Target, a DUF1471 domain-containing protein from Pectobacterium: MLRSLALVGLTFVSSMSFAAELVTHEEVAKLNLVKIETISVGSRVGEDIKSPSDVRNNVFSEKADAKGGSYYEVVSVREQGQTLVATAIVYK

Starting design, an 88-residue minibinder: GTVYEVNIPEKDGGQMLRFRREDGPLSKSRLLRLLRFFLEMQPDKKKADKIAKAAEKALAEAKDDDEVLVKVDENEDDELVIRFEVSQ

A model of the two together, with the target as the first chain:
């Protein structure tokens, strides 16, 4: 019974395109993740500042997945002109 | 200027404070907004909220328009040391 559930779970993951997952720096070390590259996502300050995090989190997951990564770690945020720029490291 | 300091052990979420500003000083209000925005993107919301509150407390006497330069360092006890250098 439990073995069958595990096989179904693995098959489910294999048959679905899962977006890359957000991790802590501590998890990078524990899981021995390998850095692929650094990505950045920007949005204009002043157009909609109140709720950018949910959109940016989804964008980071999609971008990391497109780069062949399974994980991403958000490492910085800055203002650059009229743009908020967040940067993440992508891992596999 | 006045210097405020926050020491966060790595085990208490200190690693979340490793972000660095590469630009010059920011106003206190902008700094705290960027910090909360960064911390809202972190997986451990409980530790992130504690760190945000500690930074807000450290800067409680600074005015919203005061310019703050942030410096991040590590001490020998694996604690992140965040120094807020406030100038007017």
């Amino acid at each position: 019974m439990l073995r069958s559930l595990a096989l179904v779970g693995l098959t489910f993951v294999s048959s679905m395109s899962f977006a890359a997952e957000l991790v802590t720096h501590e998890e990078v070390a524990k899981l021995n993740l390998v850095k692929i590259e650094t990505i950045s996502v920007g949005s204009r300050v002043g157009e909609d500042i109140k709720s950018p995090s949910d959109v940016r989190n989804n964008v980071f997951s999609e971008k990391a997945d497109a780069k062949g990564g399974s994980y991403y770690e958000v490492v910085s945020v800055r203002e650059q002109g009229q743009t908020l720029v967040a940067t993440a490291i992508v891992y596999k | 200027g006045t210097v405020y300091e926050v020491n966060i052990p790595e085990k208490d979420g200190g690693q979340m404070l490793r972000f660095r500003r590469e630009d010059g000083p920011l106003s206190k209000s902008r700094l705290l907004r960027l910090l909360r925005f960064f911390l809202e993107m972190q997986p451990d919301k409980k530790k992130a909220d504690k760190i945000a509150k500690a930074a807000e407390k450290a800067l409680a006497e600074a005015k919203d328009d005061d310019e703050v330069l942030v410096k991040v360092d590590e001490n020998e006890d694996d604690e992140l040391v965040i120094r807020f250098e406030v100038s007017q």

The site centred on a target strand running from Glu73 to Glu79, bordered by helices and by a loop at Leu22 to Thr24. The binder's first helix lay against it, with Phe38 on target Val74 to Val77, Phe37 on target Pro52 and Val77, and Met41 on target Val74 and Ala86. Binder Arg30 and Arg33 formed salt bridges with target Glu79.

All structures and binding outcomes described here were predicted computationally, and none was measured. Each trial was compared with the reference, meaning the best design up to that point. Residues below belong to the binder unless assigned to the target.

## Trial 1

Asp23Lys altered a loop residue that grazed target Glu79, and Phe38Leu removed the ring lying across target Val74 to Val77. Computed binding went down sharply, and the starting design remained the reference. The variant had no reliable placement on the target. Leucine may have covered too little of the strand, although the charge reversal could also have contributed.

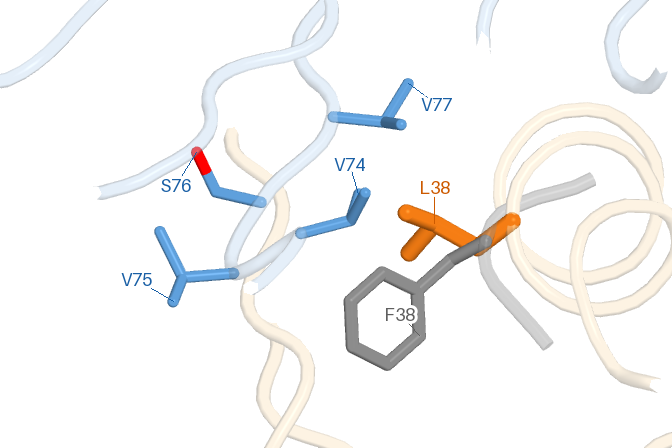
Phe38Leu beside target Val74 to Val77, with the old side chain in gray, the new one in orange and target residues in blue. Each close-up shows one of several predicted models, with close polar atoms joined by dashes; the text goes by what most predictions agree on, which may be fewer bonds.

## Trial 2

Gln15Met replaced a loop glutamine that rested against target His25. Predicted binding was weaker, and the mutation was dropped. No dependable pose emerged, but a polar amide plausibly suited this edge of the site better than a nonpolar side chain.

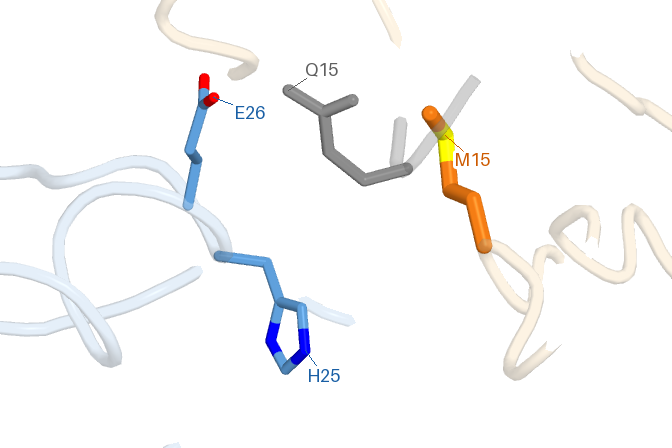
Gln15Met near target His25 and Glu26, with the variant overlaid on the reference pose.

## Trial 3

Leu34Phe and Phe37Ile changed two helix residues, the first contacting target Glu79 and the second target Pro52 and Val77. Computed binding went down, so neither was kept. The binder's position became uncertain. Moving the ring by one helical turn may have spoiled the fit, and beta-branched isoleucine is also less at home in a helix than leucine.

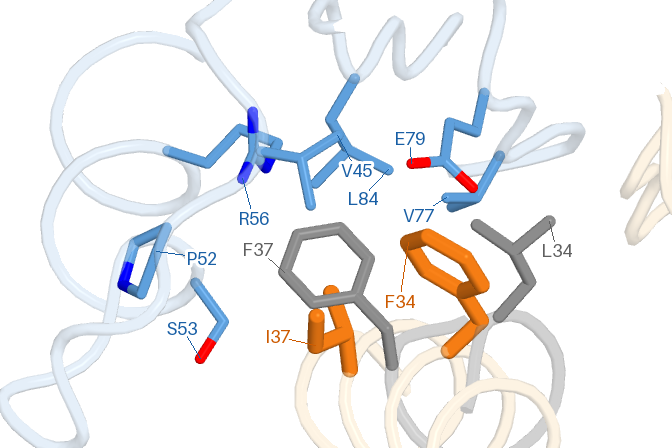
Leu34Phe and Phe37Ile among target Pro52, Val77, Glu79 and Leu84.

## Trial 4

Pro25Gly affected a loop residue with no stable target contact, while Met41Thr shortened a side chain that reached target Val74 and Ala86. The pair weakened predicted binding and was discarded. The complex was poorly defined, perhaps because threonine lacked methionine's reach or because glycine loosened the loop.

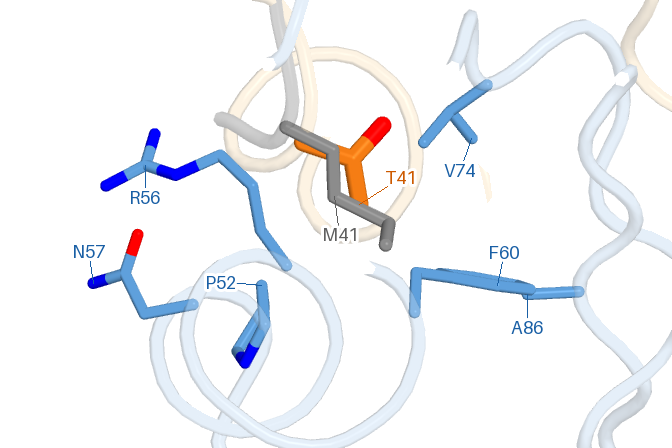
Met41Thr with target Arg56, Phe60, Val74 and Ala86.

## Trial 5

This trial combined Leu34Trp, Glu40Gln and Pro43Glu. Leu34 had touched target Glu79, Glu40 had no consistent partner, and Pro43 had sat against target Leu22 to Thr24. Predicted binding was much weaker, and the reference stood. With no trustworthy pose, the cause was unclear. Tryptophan's bulk and a new negative charge near target Glu27 were both candidates.

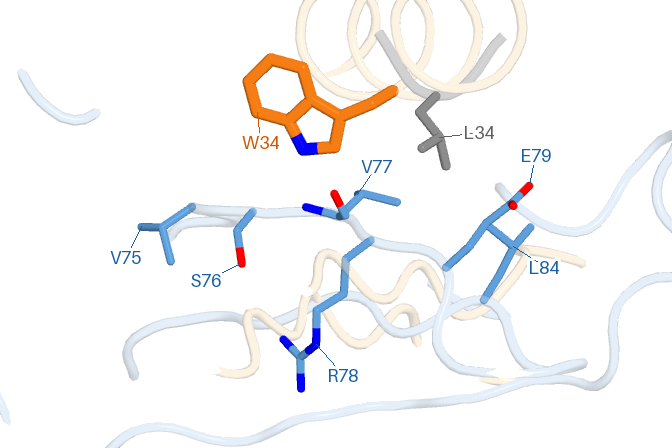
Leu34Trp near target Val77, Glu79 and Leu84, with the variant overlaid on the reference pose.

## Trial 6

Leu34His, Phe37Leu and Met41Tyr remodelled the helix face that met target Pro52, Val74, Val77, Glu79 and Ala86. Computed binding fell, and all three were rejected. The binder could not be placed with confidence, possibly because the new shapes and polar groups matched a largely hydrophobic surface poorly.

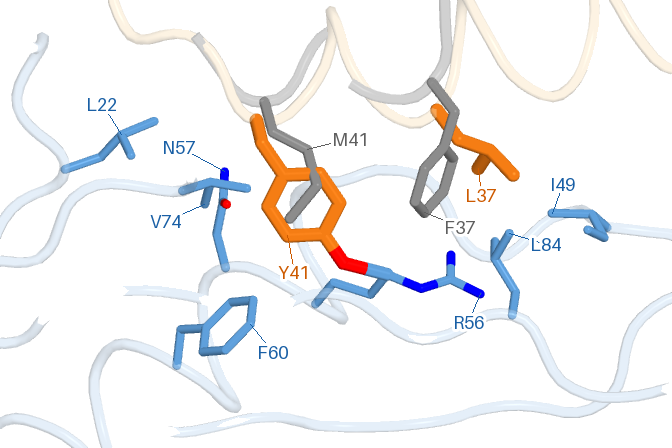
Met41Tyr and Phe37Leu among target Arg56, Phe60, Val74 and Leu84.

## Trial 7

Pro43Lys changed the loop residue lying against target Leu22, Val23 and Thr24. Computed binding went up, and this variant became the reference. Lys43 retained those contacts and added a salt bridge to target Glu27. Elsewhere, Leu34 reached target Arg78, and Phe37 traded target Pro52 for target Ser43 and Ala86. Lysine probably suited the position because its hydrocarbon stem could pack as proline had while its charged tip reached the acid.

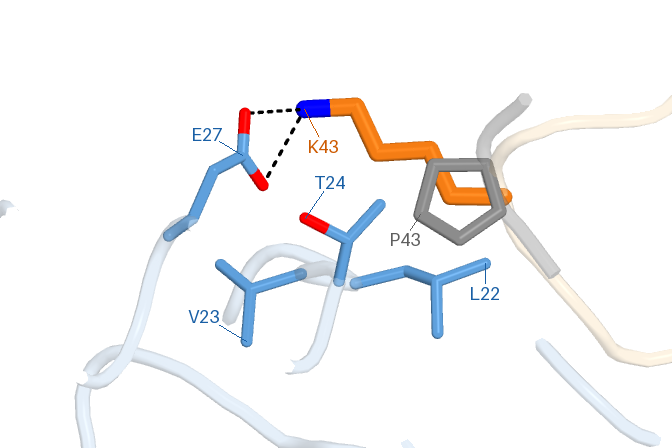
Pro43Lys beside target Leu22, Val23, Thr24 and Glu27.

## Trial 8

Leu17Pro altered a loop position without a lasting target contact, and Phe38Tyr added a hydroxyl to the ring on target Val74 to Val77. A large drop in computed binding followed, and neither was retained. Tyr38 kept the same partners and Pro17 brushed target Val75, but the binder shifted, taking Phe37 away from target Ser43, Arg56 and Ala86. A constrained loop or a poorly accommodated hydroxyl could have been responsible.

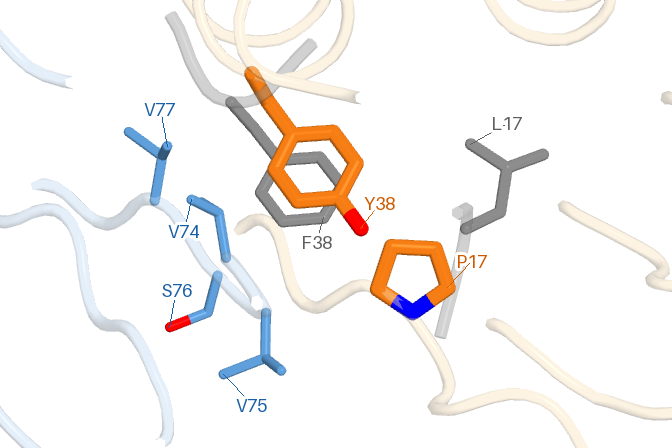
Phe38Tyr and Leu17Pro along target Val74 to Val77.

## Trial 9

Glu22Asp shortened a loop residue that formed a salt bridge with target Arg78, and Leu34Met replaced a side chain touching target Val77 to Glu79. Predicted binding was essentially unchanged, so the reference stayed. Asp22 lost steady contact with the target, while Met34 still met target Val77 and Arg78. The salt bridge apparently mattered little, unless methionine offset its loss.

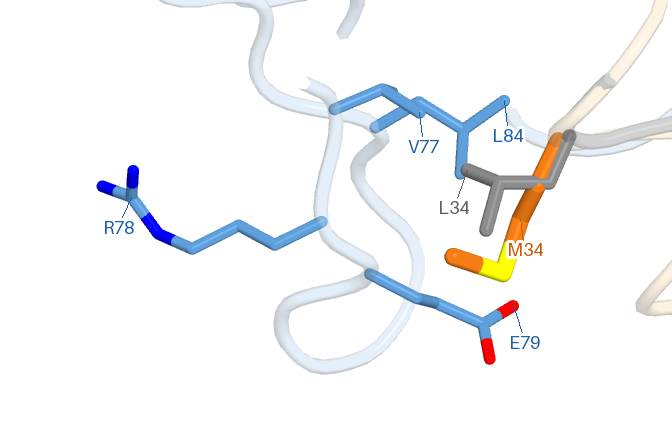
Leu34Met with target Val77, Arg78, Glu79 and Leu84.

## Trial 10

Gln15Ser trimmed the residue next to target His25, and Phe38Gln put an amide in place of the ring on target Val74 to Val77. Predicted binding was far weaker, and both were dropped. No credible pose remained. Glutamine was probably a poor match for the valine-rich strand, though its effect could not be separated from that of serine.

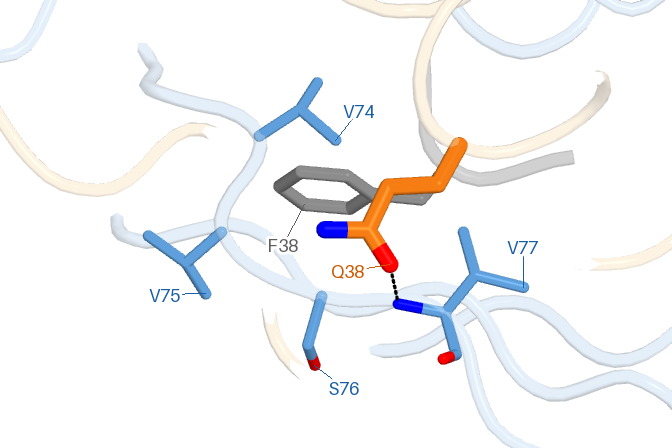
Phe38Gln beside target Val74 to Val77.

## Trial 11

Gln15Asn shortened the side chain contacting target His25, while Lys45Phe replaced a second-helix residue that only skimmed target Ser53. Computed binding went down, leaving the reference in place. Asn15 just reached target Glu26, and Phe45 found no steady partner. The binder shifted, gaining a backbone hydrogen bond from Tyr4 to target Glu79 but losing Phe37's contacts with target Ser43, Arg56 and Val77, apparently a poor exchange.

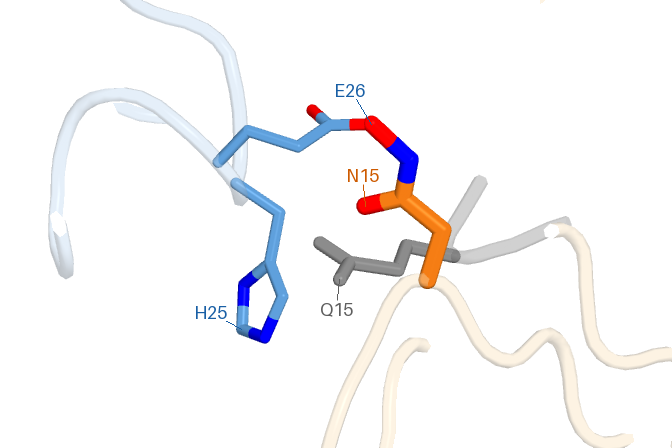
Gln15Asn near target His25 and Glu26.

## Trial 12

Leu17Pro was tested alone, at a loop position that had no persistent target contact. Predicted binding was weaker, and leucine was retained. Pro17 lightly touched target Val75, and the binder moved, with Phe37 again leaving target Ser43, Arg56 and Ala86 for target Pro52. Proline's restricted backbone may have reshaped the loop. The larger loss in trial 8 suggested that Phe38Tyr had carried an additional cost.

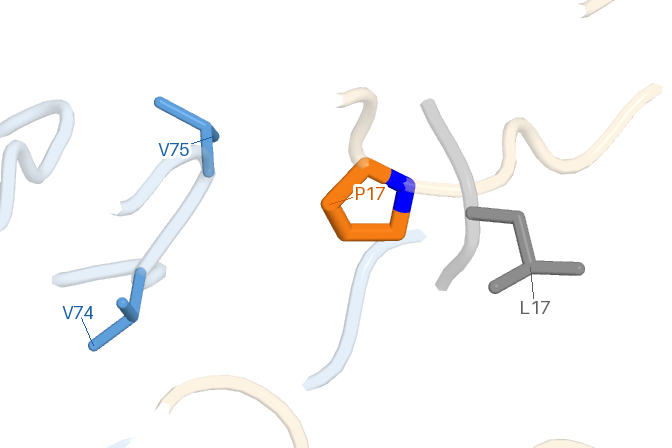
Leu17Pro near target Val74 and Val75, with the earlier binder overlaid on the new pose.

## Trial 13

Arg20Tyr changed a loop residue in marginal contact with target Val75 to Val77. Phe37Met removed a ring that met target Ser43, Arg56, Val77, Leu84 and Ala86. Predicted binding was stronger, and both mutations entered the reference. Tyr20 grazed target Val75 and Val77, Met37 touched target Asp48, and Phe19 settled onto target Val75. However, Leu34 lost target Val77 and Arg78, and Glu40 lost a salt bridge to target Arg56. The contacts did not readily explain the gain.

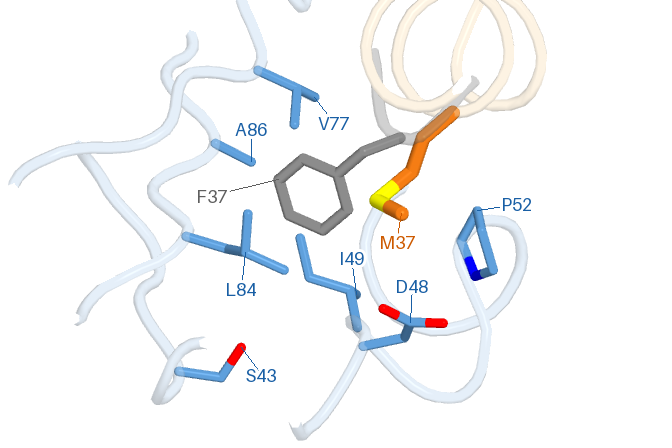
Phe37Met among target Ser43, Asp48, Val77, Leu84 and Ala86.

## Trial 14

Leu34Pro and Phe38Val replaced the helix residues on target Glu79 and target Val74 to Val77, respectively. Computed binding fell steeply, and the pair was rejected. The variant lacked a well-defined pose. Proline likely disturbed the helix by removing a backbone hydrogen bond, and valine may have been too small to span the strand.

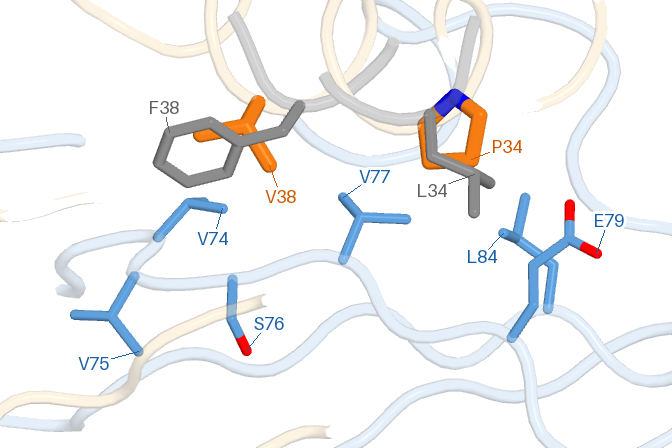
Phe38Val and Leu34Pro with target Val74 to Val77, Glu79 and Leu84.

## Trial 15

Glu10Lys, Glu22Trp and the reversion Met37Phe were made together. Glu10 had been close to the like-charged target Glu26, Glu22 now scarcely reached target Val77 and Arg78, and Met37 touched target Asp48. Computed binding went up, and all three were carried forward. Lys10 brushed target Glu26, Trp22 lay against target Val77 and Arg78, and Phe37 contacted target Asp48, Arg56, Val77 and Leu84. Relief of repulsion and broader aromatic packing were both plausible reasons, but no mutation was isolated.

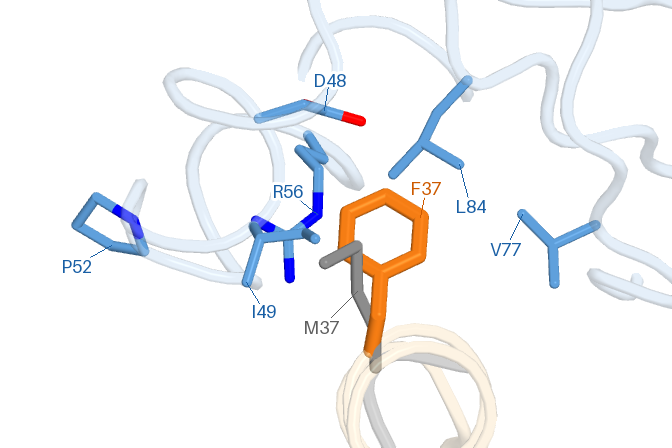
Met37Phe among target Asp48, Arg56, Val77 and Leu84.

## Trial 16

Arg18Pro removed a loop arginine that formed a hydrogen bond with target His25 and a salt bridge with target Glu73. Ser87Asn changed a strand residue with no regular target contact. Predicted binding was much weaker, so neither was adopted. The pose became unreliable, most likely because proline lacked arginine's polar interactions and constrained the loop, although Ser87Asn could not be excluded.

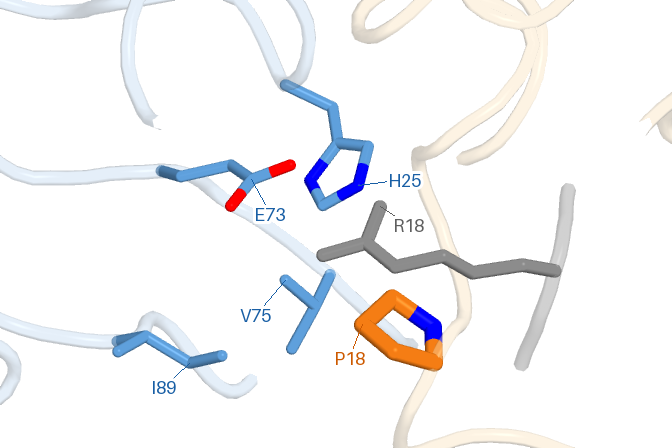
Arg18Pro near target His25 and Glu73, with the variant overlaid on the reference pose.

## Trial 17

Lys10Glu restored an acid near target Glu26, and Lys43Ile replaced the residue that lay on target Leu22 to Thr24 and paired with target Glu27. Computed binding went down by a wide margin, and both lysines were kept. No convincing pose was found. The result was consistent with this acidic patch preferring positive partners, without showing which lysine mattered more.

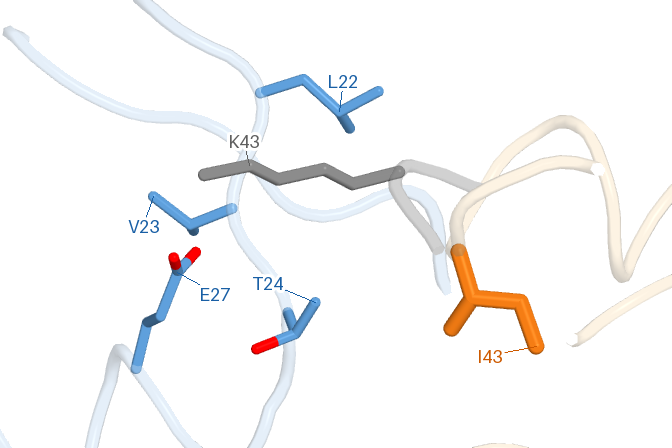
Lys43Ile beside target Leu22 to Thr24 and Glu27, with the variant overlaid on the reference pose.

## Trial 18

Arg18Glu, Phe19Ile and Gln42Lys changed three loop residues. Arg18 had engaged target His25 and Glu73, Phe19 had rested on target Val75, and Gln42 had formed a hydrogen bond to the backbone of target Val74. The combination left predicted binding far weaker and was discarded. The binder's placement was uncertain. Repulsion between Glu18 and target Glu73 was a likely contributor, possibly alongside lost packing and hydrogen bonding.

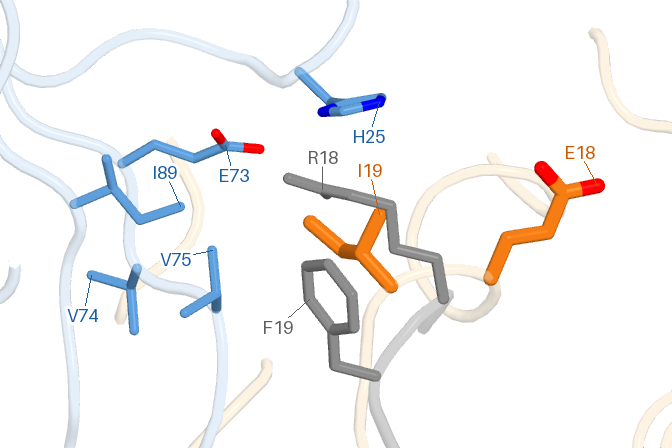
Arg18Glu and Phe19Ile with target His25, Glu73 and Val75.

## Final design

The best design came from trial 15: GTVYEVNIPKKDGGQMLRFYRWDGPLSKSRLLRLLRFFLEMQKDKKKADKIAKAAEKALAEAKDDDEVLVKVDENEDDELVIRFEVSQ

It carried Glu10Lys, Arg20Tyr, Glu22Trp and Pro43Lys. Its predicted binding was far stronger than that of the starting design, and its interface was modelled with confidence.

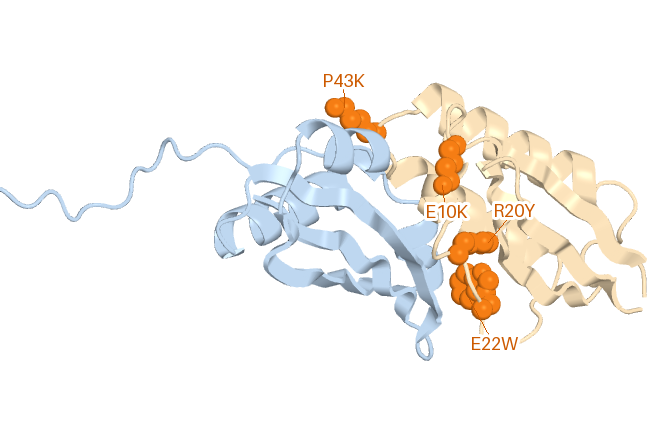
The whole final complex, with the target in pale blue, the binder in pale orange and side chains that differ from the start as orange spheres.

## What the predictions favored

The predictions favored a hydrophobic helix face against the target's valine-rich strand: Phe38 across target Val74 to Val77, Met41 on target Val74 and Ala86, and Leu34 and Phe37 beside target Leu84. Methionine appeared tolerable at binder positions 34 and 37, though it was only tested alongside other mutations. Aromatic loop residues extended this surface, with Phe19 on target Val75 and Trp22 on target Val77 and Arg78.

Around that core, the favored design matched target acids with long, positive side chains. Lys43 opposite target Glu27 had the clearest support, joined by Arg18 at target Glu73, Arg30 at target Glu79 and, more loosely, Lys10 near target Glu26. Glutamines supplied the edge contacts, Gln15 with target His25 and Gln42 with the backbone of target Val74.

The predictions argued against replacing Phe38, Met41 or Gln15, placing acids at binder positions 10, 18 or 43, and introducing proline at positions 17, 18 or 34. Of these cautions, only Gln15Met and Leu17Pro were tested alone, and the rest were inferred from combined mutations.